# Substitutions in a minibinder against a bacterial serine/threonine kinase

The target was a bacterial repeat-containing serine/threonine protein kinase, or possibly one domain of it.

Target sequence: MIGQTISHYKILGQLGEGGMGVVYKAEDTLLKRIVALKFLPPALTSDAEAKQRFVHEAQAASALDHSNICAIHEIGHTDDGQTFIVMACYEGETLKSRIEDRRLRIEDGIEIAIQIAEGLARAHEAGIVHRDIKPANIFITTHNEVKILDFGLAKLTGQTILTKTGSTCSPGEGRLRATPSKHWSTRS

Starting binder sequence: PYSPKEFAKIFREIKKLSSDDAEEKLYELIEEVARLNPDKRDIILKLLDEADDNIIYTIARIKLLQ

A model of the two together, with the target as the first chain:
């Protein structure tokens, strides 16, 4: 795909591959900007249900305009009918990468958590629940902005806004670590 | 359980603390979340044990915000 032009997007390189799809870096030749293109995995390209979920998730996420949510620009189609998602391309690294390299200080982690919570609060206000928050889906830009990637398994909650908390489903109080002498408070 | 908006508020208050006090408060928050979400309790305990005693890595691995 590198060097190919799909619609008005020129493919520059591959950014990643996984069970959620293949992501390419591309130039939008009309707007003269760098974008990311996401495609379904090859095994799922003929799966109509997977394609419908892919499109629906992009449509849901595109309704969200927030600095902590990865921007969705459009949904496109190749000449052979494959669907792809056009999204913002950010410079930086995933939270997963930062954790694996042990480059996450407590102050940075708190700031990241604040931004994740703010992005998710906006999604919840729109009736969208991101059901797959994990470090691989959290991107940290070179300007220290968190971008929640890939509402891949996000669902609209039946068009009904939940007004009651889930506190009634808690079975009561339990203590996980009652002893403050445990060693994890002494680690740096 | 806490909503994302409530978590944002809690984390902003924790941010005002020294690193030592912030770590203690994060530990208390994780214990409270585990108490309020018994279906996630075993996962939370496993992540705390695997975090090499760095509480912030535990928070990053837990879906506390969902």

Every structure and every verdict on binding here came from computational prediction, not from measurement.

## E23D and D53E

E23D with D53E gave a far worse predicted binder. The binder's E23, in helix 2, had rested against target I106, while its loop residue D53 had no stable partner. The mutant could not be placed reliably on the target, so the contacts did not reveal which substitution did the harm. Both were dropped.

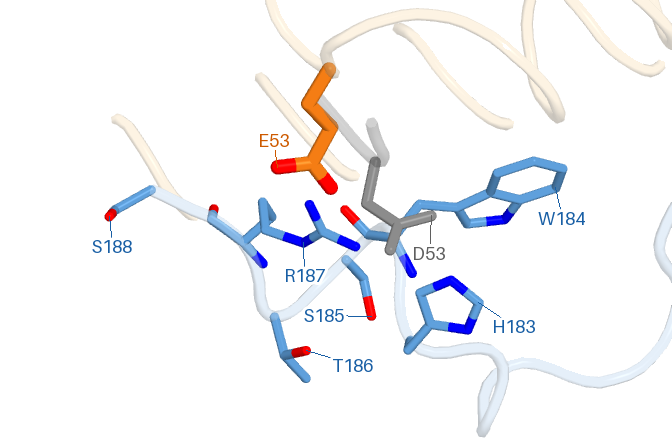
D53E overlaid on the earlier pose near target H183 to S188, with the old side chain gray, the new one orange and target residues blue. Each close-up shows one of several predicted models, with close polar atoms joined by dashes; the text goes by what most predictions agree on, which may be fewer bonds.

## R61Q and K63I

My read on R61Q with K63I was a probable gain in predicted affinity. In binder helix 4, K63 had leaned on target I133, whereas I63 grazed the target's I116, A117 and L120. Binder position 61 traded a faint contact with target P135 for one with I133. The binder also moved, bringing its N54 against target I99.

Removing two positive charges from a largely nonpolar surface may have helped, though neither substitution was tested alone. This mutant became the parent sequence.

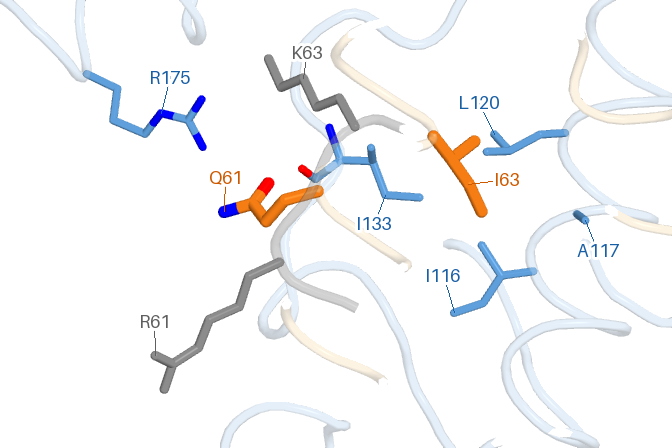
K63I and R61Q near target I116, A117, L120 and I133, with the old binder overlaid on the new pose.

## T58V

T58V was predicted to leave the binder about as potent at binding as the parent sequence. Neither threonine nor the similarly sized valine made lasting contact from this helix 4 position. As the binder settled differently, its I56 reached target I106 and its L64 reached target P135 and I138. Meanwhile, binder N54 and Y57 left target I99 and P135, respectively. These changes may have cancelled out, and T58V was not kept.

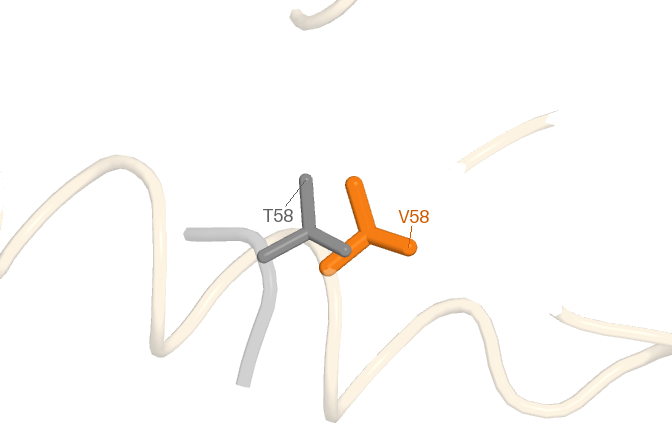
T58V, with no target residue near enough to draw.

## K5R and D21E

The K5R, D21E form gripped the target about as tightly in the model. In binder helix 1, K5 had only brushed target A121, while R5 lay against it and formed a salt bridge with target E125. Binder position 21, in helix 2, stayed out of contact. A shift cost binder N54 and Y57 their contacts with target I99 and P135, perhaps offsetting the new bridge. The parent sequence stood.

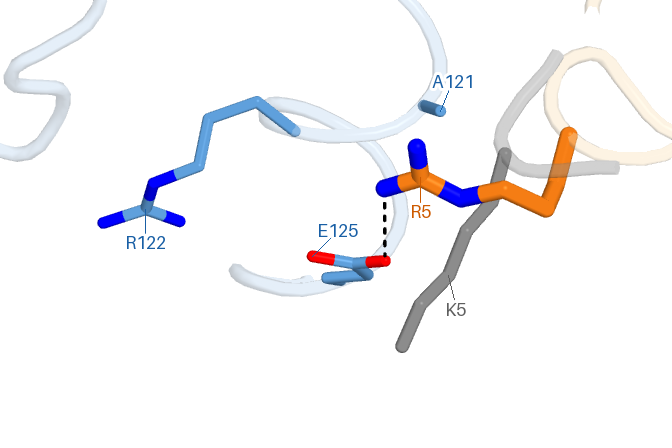
K5R beside target A121, R122 and E125.

## F7H, I56R and L64Y

F7H, I56R and L64Y together made a much worse binder by prediction. Binder F7, in helix 1, had skimmed target A117. In helix 4, I56 had sat against target L104 and G109, and binder L64 against target I133.

No dependable pose emerged for the mutant. Putting a charged arginine in a nonpolar contact was a plausible cause, but the more polar histidine or bulkier tyrosine could have contributed. All were discarded.

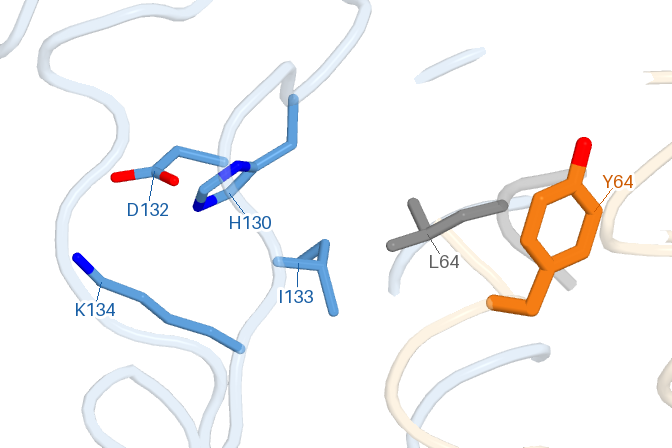
L64Y beside target H130, D132, I133 and K134.

## P4V and L64D

I read P4V with L64D as probably a large loss in computed affinity. In binder helix 1, V4 kept proline's contacts with target L120, A121 and H124 and added A117. Binder D64 still met target I133 and hydrogen-bonded to the backbone of target R131, but the binder shifted and its Y57 left target I99.

Pulling a carboxylate out of water and against a hydrophobic side chain is costly, which made L64D the likelier culprit despite its new bond. Neither substitution was retained.

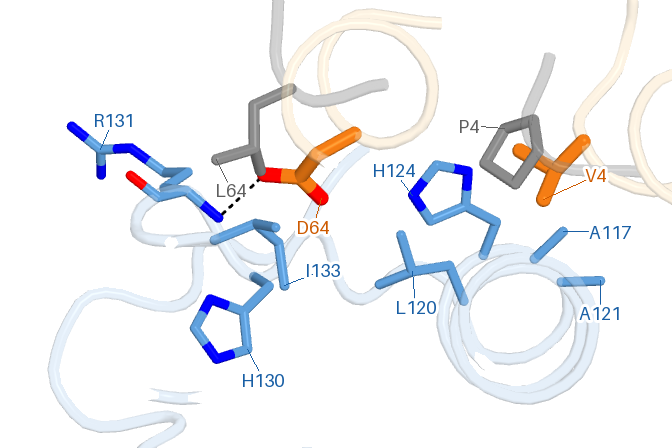
L64D and P4V with target A117, L120, A121, H124, R131 and I133.

## F11R, R12H and I55V

F11R, R12H and I55V were expected to render the binder far less potent at binding than the parent sequence. In helix 1, F11 had covered target A113 and I114, while binder R12 had lain along target I114 and paired with the charge of target E118. Binder I55, in helix 4, had only grazed target I106.

The mutant had no trustworthy pose and was rejected. Losing an aromatic contact and a neighbouring salt bridge could explain this, although the effects were not separated.

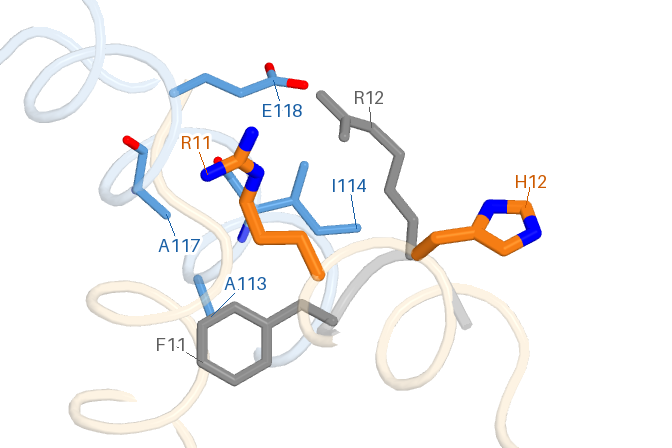
F11R and R12H overlaid on the earlier pose near target A113, I114, A117 and E118.

## P4A, S19P and D53N

The P4A, S19P, D53N form was modelled to grip the target more tightly. Binder A4 held on to target L120 and A121 but gave up H124. In helix 2, P19 rested against target E107, to which serine had hydrogen-bonded. Binder N53, like the aspartate before it, had no consistent partner.

The pose changed, and these contacts did not readily explain the gain. All three substitutions entered the parent sequence.

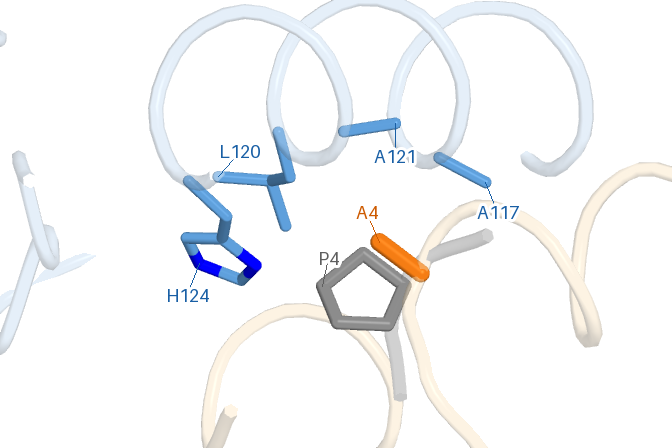
P4A beside target A117, L120, A121 and H124.

## K5I and K15F

K5I with K15F produced a far poorer predicted binder. Binder I5 sat more fully on target A121 than lysine had. Further along helix 1, F15 kept lysine's contacts with target I110 and I114 and added E107, but lost the salt bridge to target E111. The binder moved, and its F11 reached target A117.

Removing two positive charges near target glutamates may have outweighed the extra packing. The pair was not carried forward.

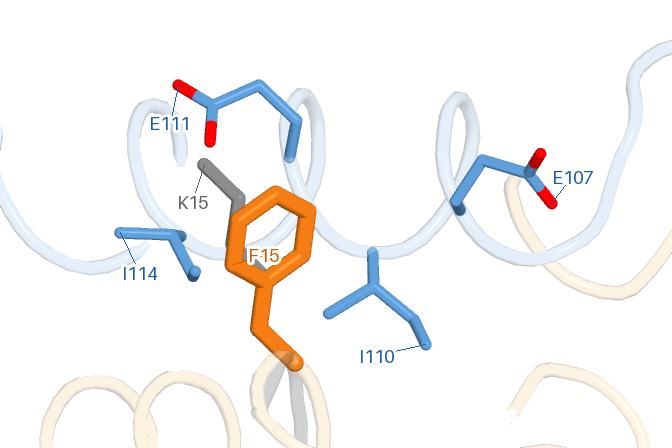
K15F near target E107, I110, E111 and I114, with the old binder overlaid on the new pose.

## A60H

My reading of A60H was a likely gain in modelled affinity. The small A60, in binder helix 4, had scarcely reached target I116. Histidine extended to the target's L95, G109, I112 and A113 and hydrogen-bonded to the G109 backbone. As the pose adjusted, binder L64 gained target P135 and binder P19 left target E107.

The ring appeared to fill space that alanine had left empty while finding a partner for a polar nitrogen. A60H joined the parent sequence.

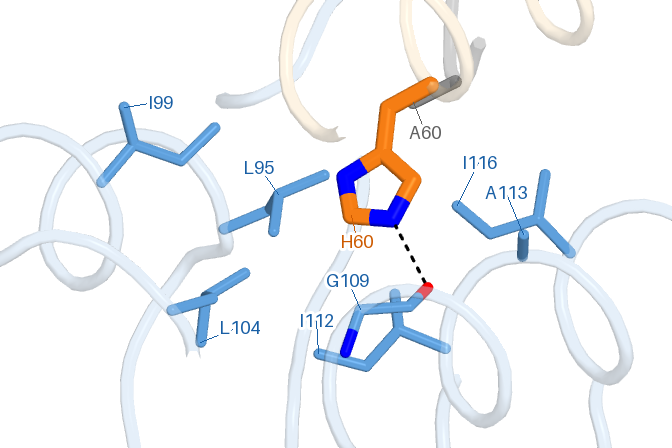
A60H among target L95, G109, I112, A113 and I116.

## F11L

F11L left the binder's predicted potency roughly equal to that of the parent sequence. Leucine covered target A113 and I114 as phenylalanine had, although binder L64 lost touch with target K134. This suggested that a sizeable hydrophobic side chain sufficed at position 11, with or without a ring. F11 was retained.

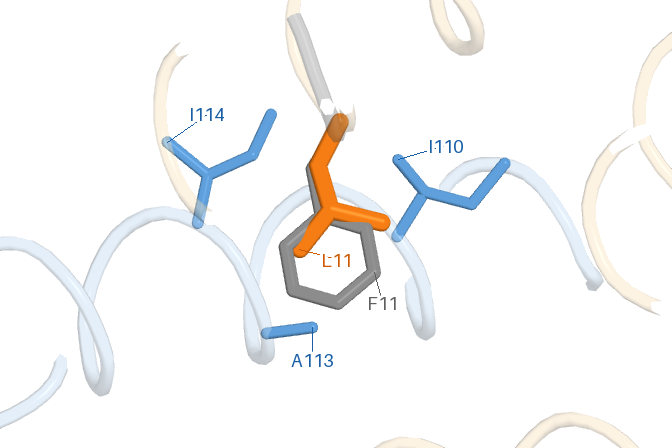
F11L beside target I110, A113 and I114.

## K15F

The K15F form was computed to hold the target about as tightly. Phenylalanine again exchanged the salt bridge with target E111 for contact with E107, while staying on target I110 and I114. Binder A8 also gained target A117.

The bridge therefore seemed dispensable here. The earlier loss with K5I might have reflected that substitution, the combination, or the absence of binder H60. The parent sequence kept K15.

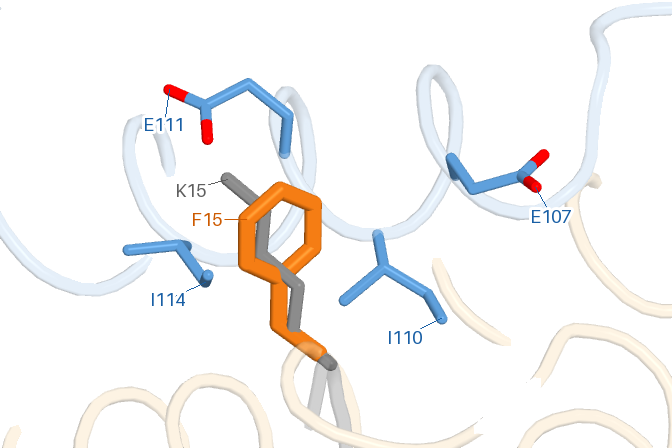
K15F beside target E107, I110, E111 and I114.

## N53D and L64S

N53D with L64S yielded a far worse binder in the prediction. In the parent sequence, N53 now made a backbone hydrogen bond to target R103, which D53 lacked. Binder L64 had spread across target I133, K134, P135 and I138, whereas serine reached only I133. Binder H60 also lost its packing against target G109.

Since earlier parent sequences had carried D53, the small, polar S64 was the stronger suspect. Both substitutions were rejected.

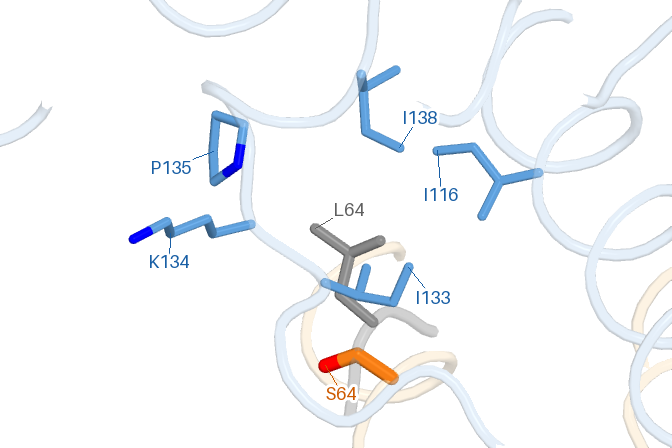
L64S beside target I133, K134, P135 and I138.

## K5R, D21E and Q66N

I read K5R, D21E and Q66N as probably making no real difference to predicted affinity. Binder R5 again met target A121 and bridged to E125, while binder E21 had no partner. The terminal Q66 had lightly touched target L120, H124 and V129, and the shorter asparagine brushed only H124. Binder I63 lost target I116. Once more the added salt bridge brought no net benefit, and the mutant was set aside.

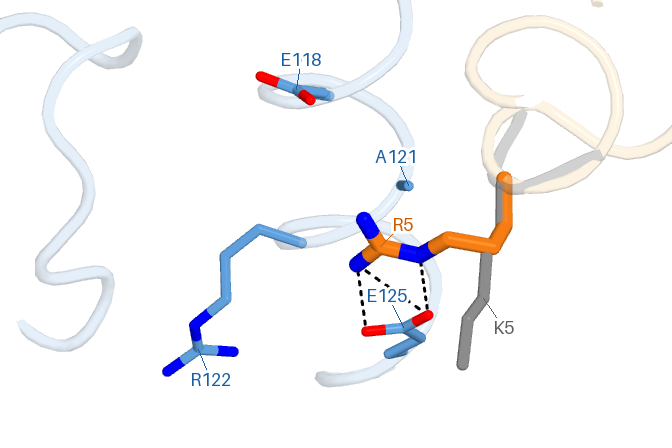
K5R beside target E118, A121, R122 and E125.

## A4L

A4L was expected to leave the binder about equally potent at binding. Leucine kept alanine's contacts with target L120 and A121 and added A117 and H124, and binder K5 bridged to target E125. However, binder K15, I56 and I63 lost target I114, L104 and A113, respectively. Local gains seemed to be paid for elsewhere, and A4 stayed.

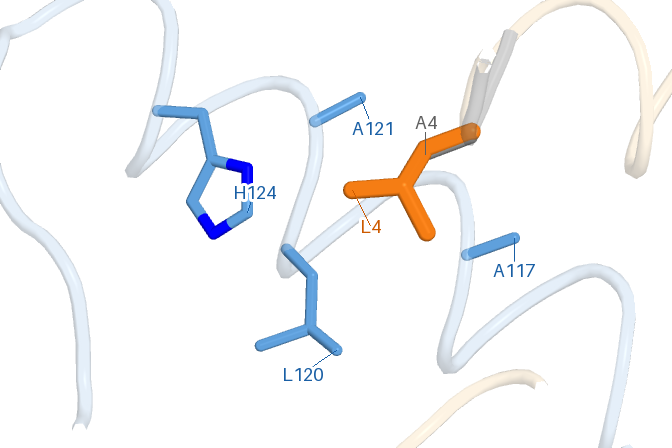
A4L near target A117, L120, A121 and H124, with the old binder overlaid on the new pose.

## E23F and N54Y

The E23F, N54Y form had a much weaker predicted grip. Binder F23 kept glutamate's contact with target I106 and added R187, while binder Y54 lost the loop's contact with target R103. In the shifted pose, binder I56 left target I106, and binder H60 lost both its packing and its hydrogen bond to target G109. One or both bulky rings may have displaced helix 4, and neither was kept.

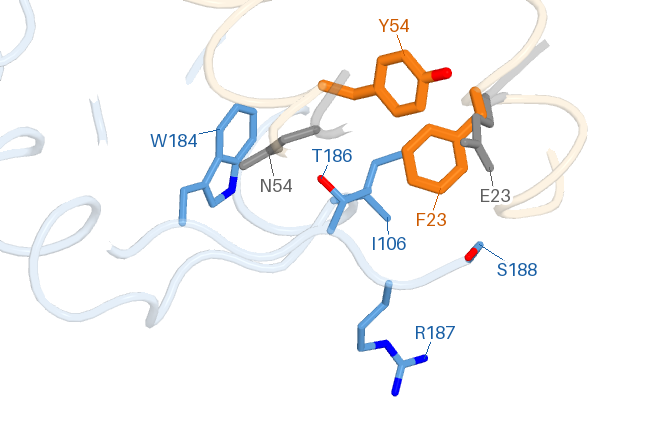
E23F and N54Y with target I106, W184 and R187, the old binder overlaid on the new pose.

## K5P

K5P brought no real change in predicted binding. Lysine had only skimmed target A121 and E125, and proline settled against A121. Proline often disrupts helices, but was perhaps tolerated because it sat near the start of binder helix 1. The parent sequence was unchanged.

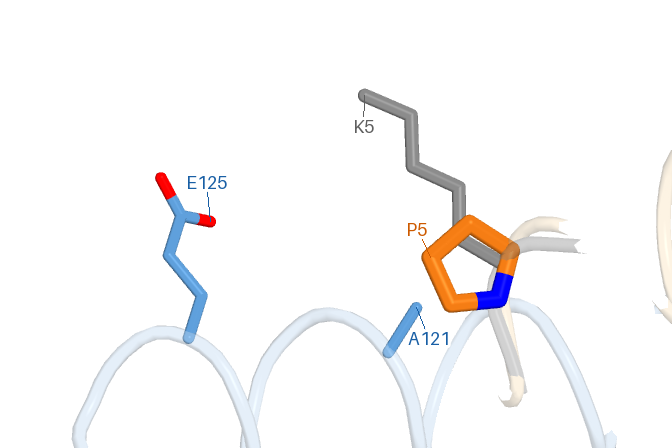
K5P beside target A121 and E125.

## The resulting design

The best design was the mutant that introduced A60H, which also carried P4A, S19P, D53N, R61Q and K63I. It was predicted to bind far better than the starting binder, with a confidently modelled interface.

Final sequence: PYSAKEFAKIFREIKKLSPDDAEEKLYELIEEVARLNPDKRDIILKLLDEADNNIIYTIHQIILLQ

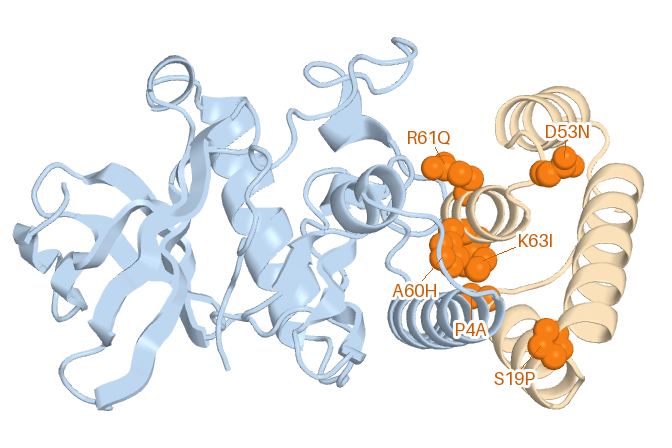
The whole final complex, with the target pale blue, the binder pale orange and side chains that differ from the start as orange spheres.

## What this target wanted from a binder

The predictions favored a mostly hydrophobic face on binder helix 4. Its I56 lay on target L104, I106 and G109, its Y57 on target I99, its I63 on target A113, I116 and A117, and its L64 on target I133, K134, P135 and I138. The binder's neutral Q61 also met target P135. Histidine at binder position 60, combining packing with a hydrogen bond to the target G109 backbone, was the only gain traced to a single substitution.

In binder helix 1, the predictions accepted phenylalanine or leucine at position 11, against target A113 and I114. Binder R12 and K15 added salt bridges to target E118 and E111, though phenylalanine could replace K15 in the final design. Binder position 4 accepted alanine or leucine, and position 5 lysine, arginine or proline. The binder's E23 and L26 covered target I106, and its loop residues N53 and N54 engaged target R103.

The predictions disfavored mutants with aspartate, serine or tyrosine at binder position 64, arginine at 11 or 56, a replacement for E23, or K5I together with K15F. Each of these carried several substitutions, so the warnings applied most firmly to the combinations. New contacts did not guarantee better predicted binding, especially when helix 4 lost contacts in return.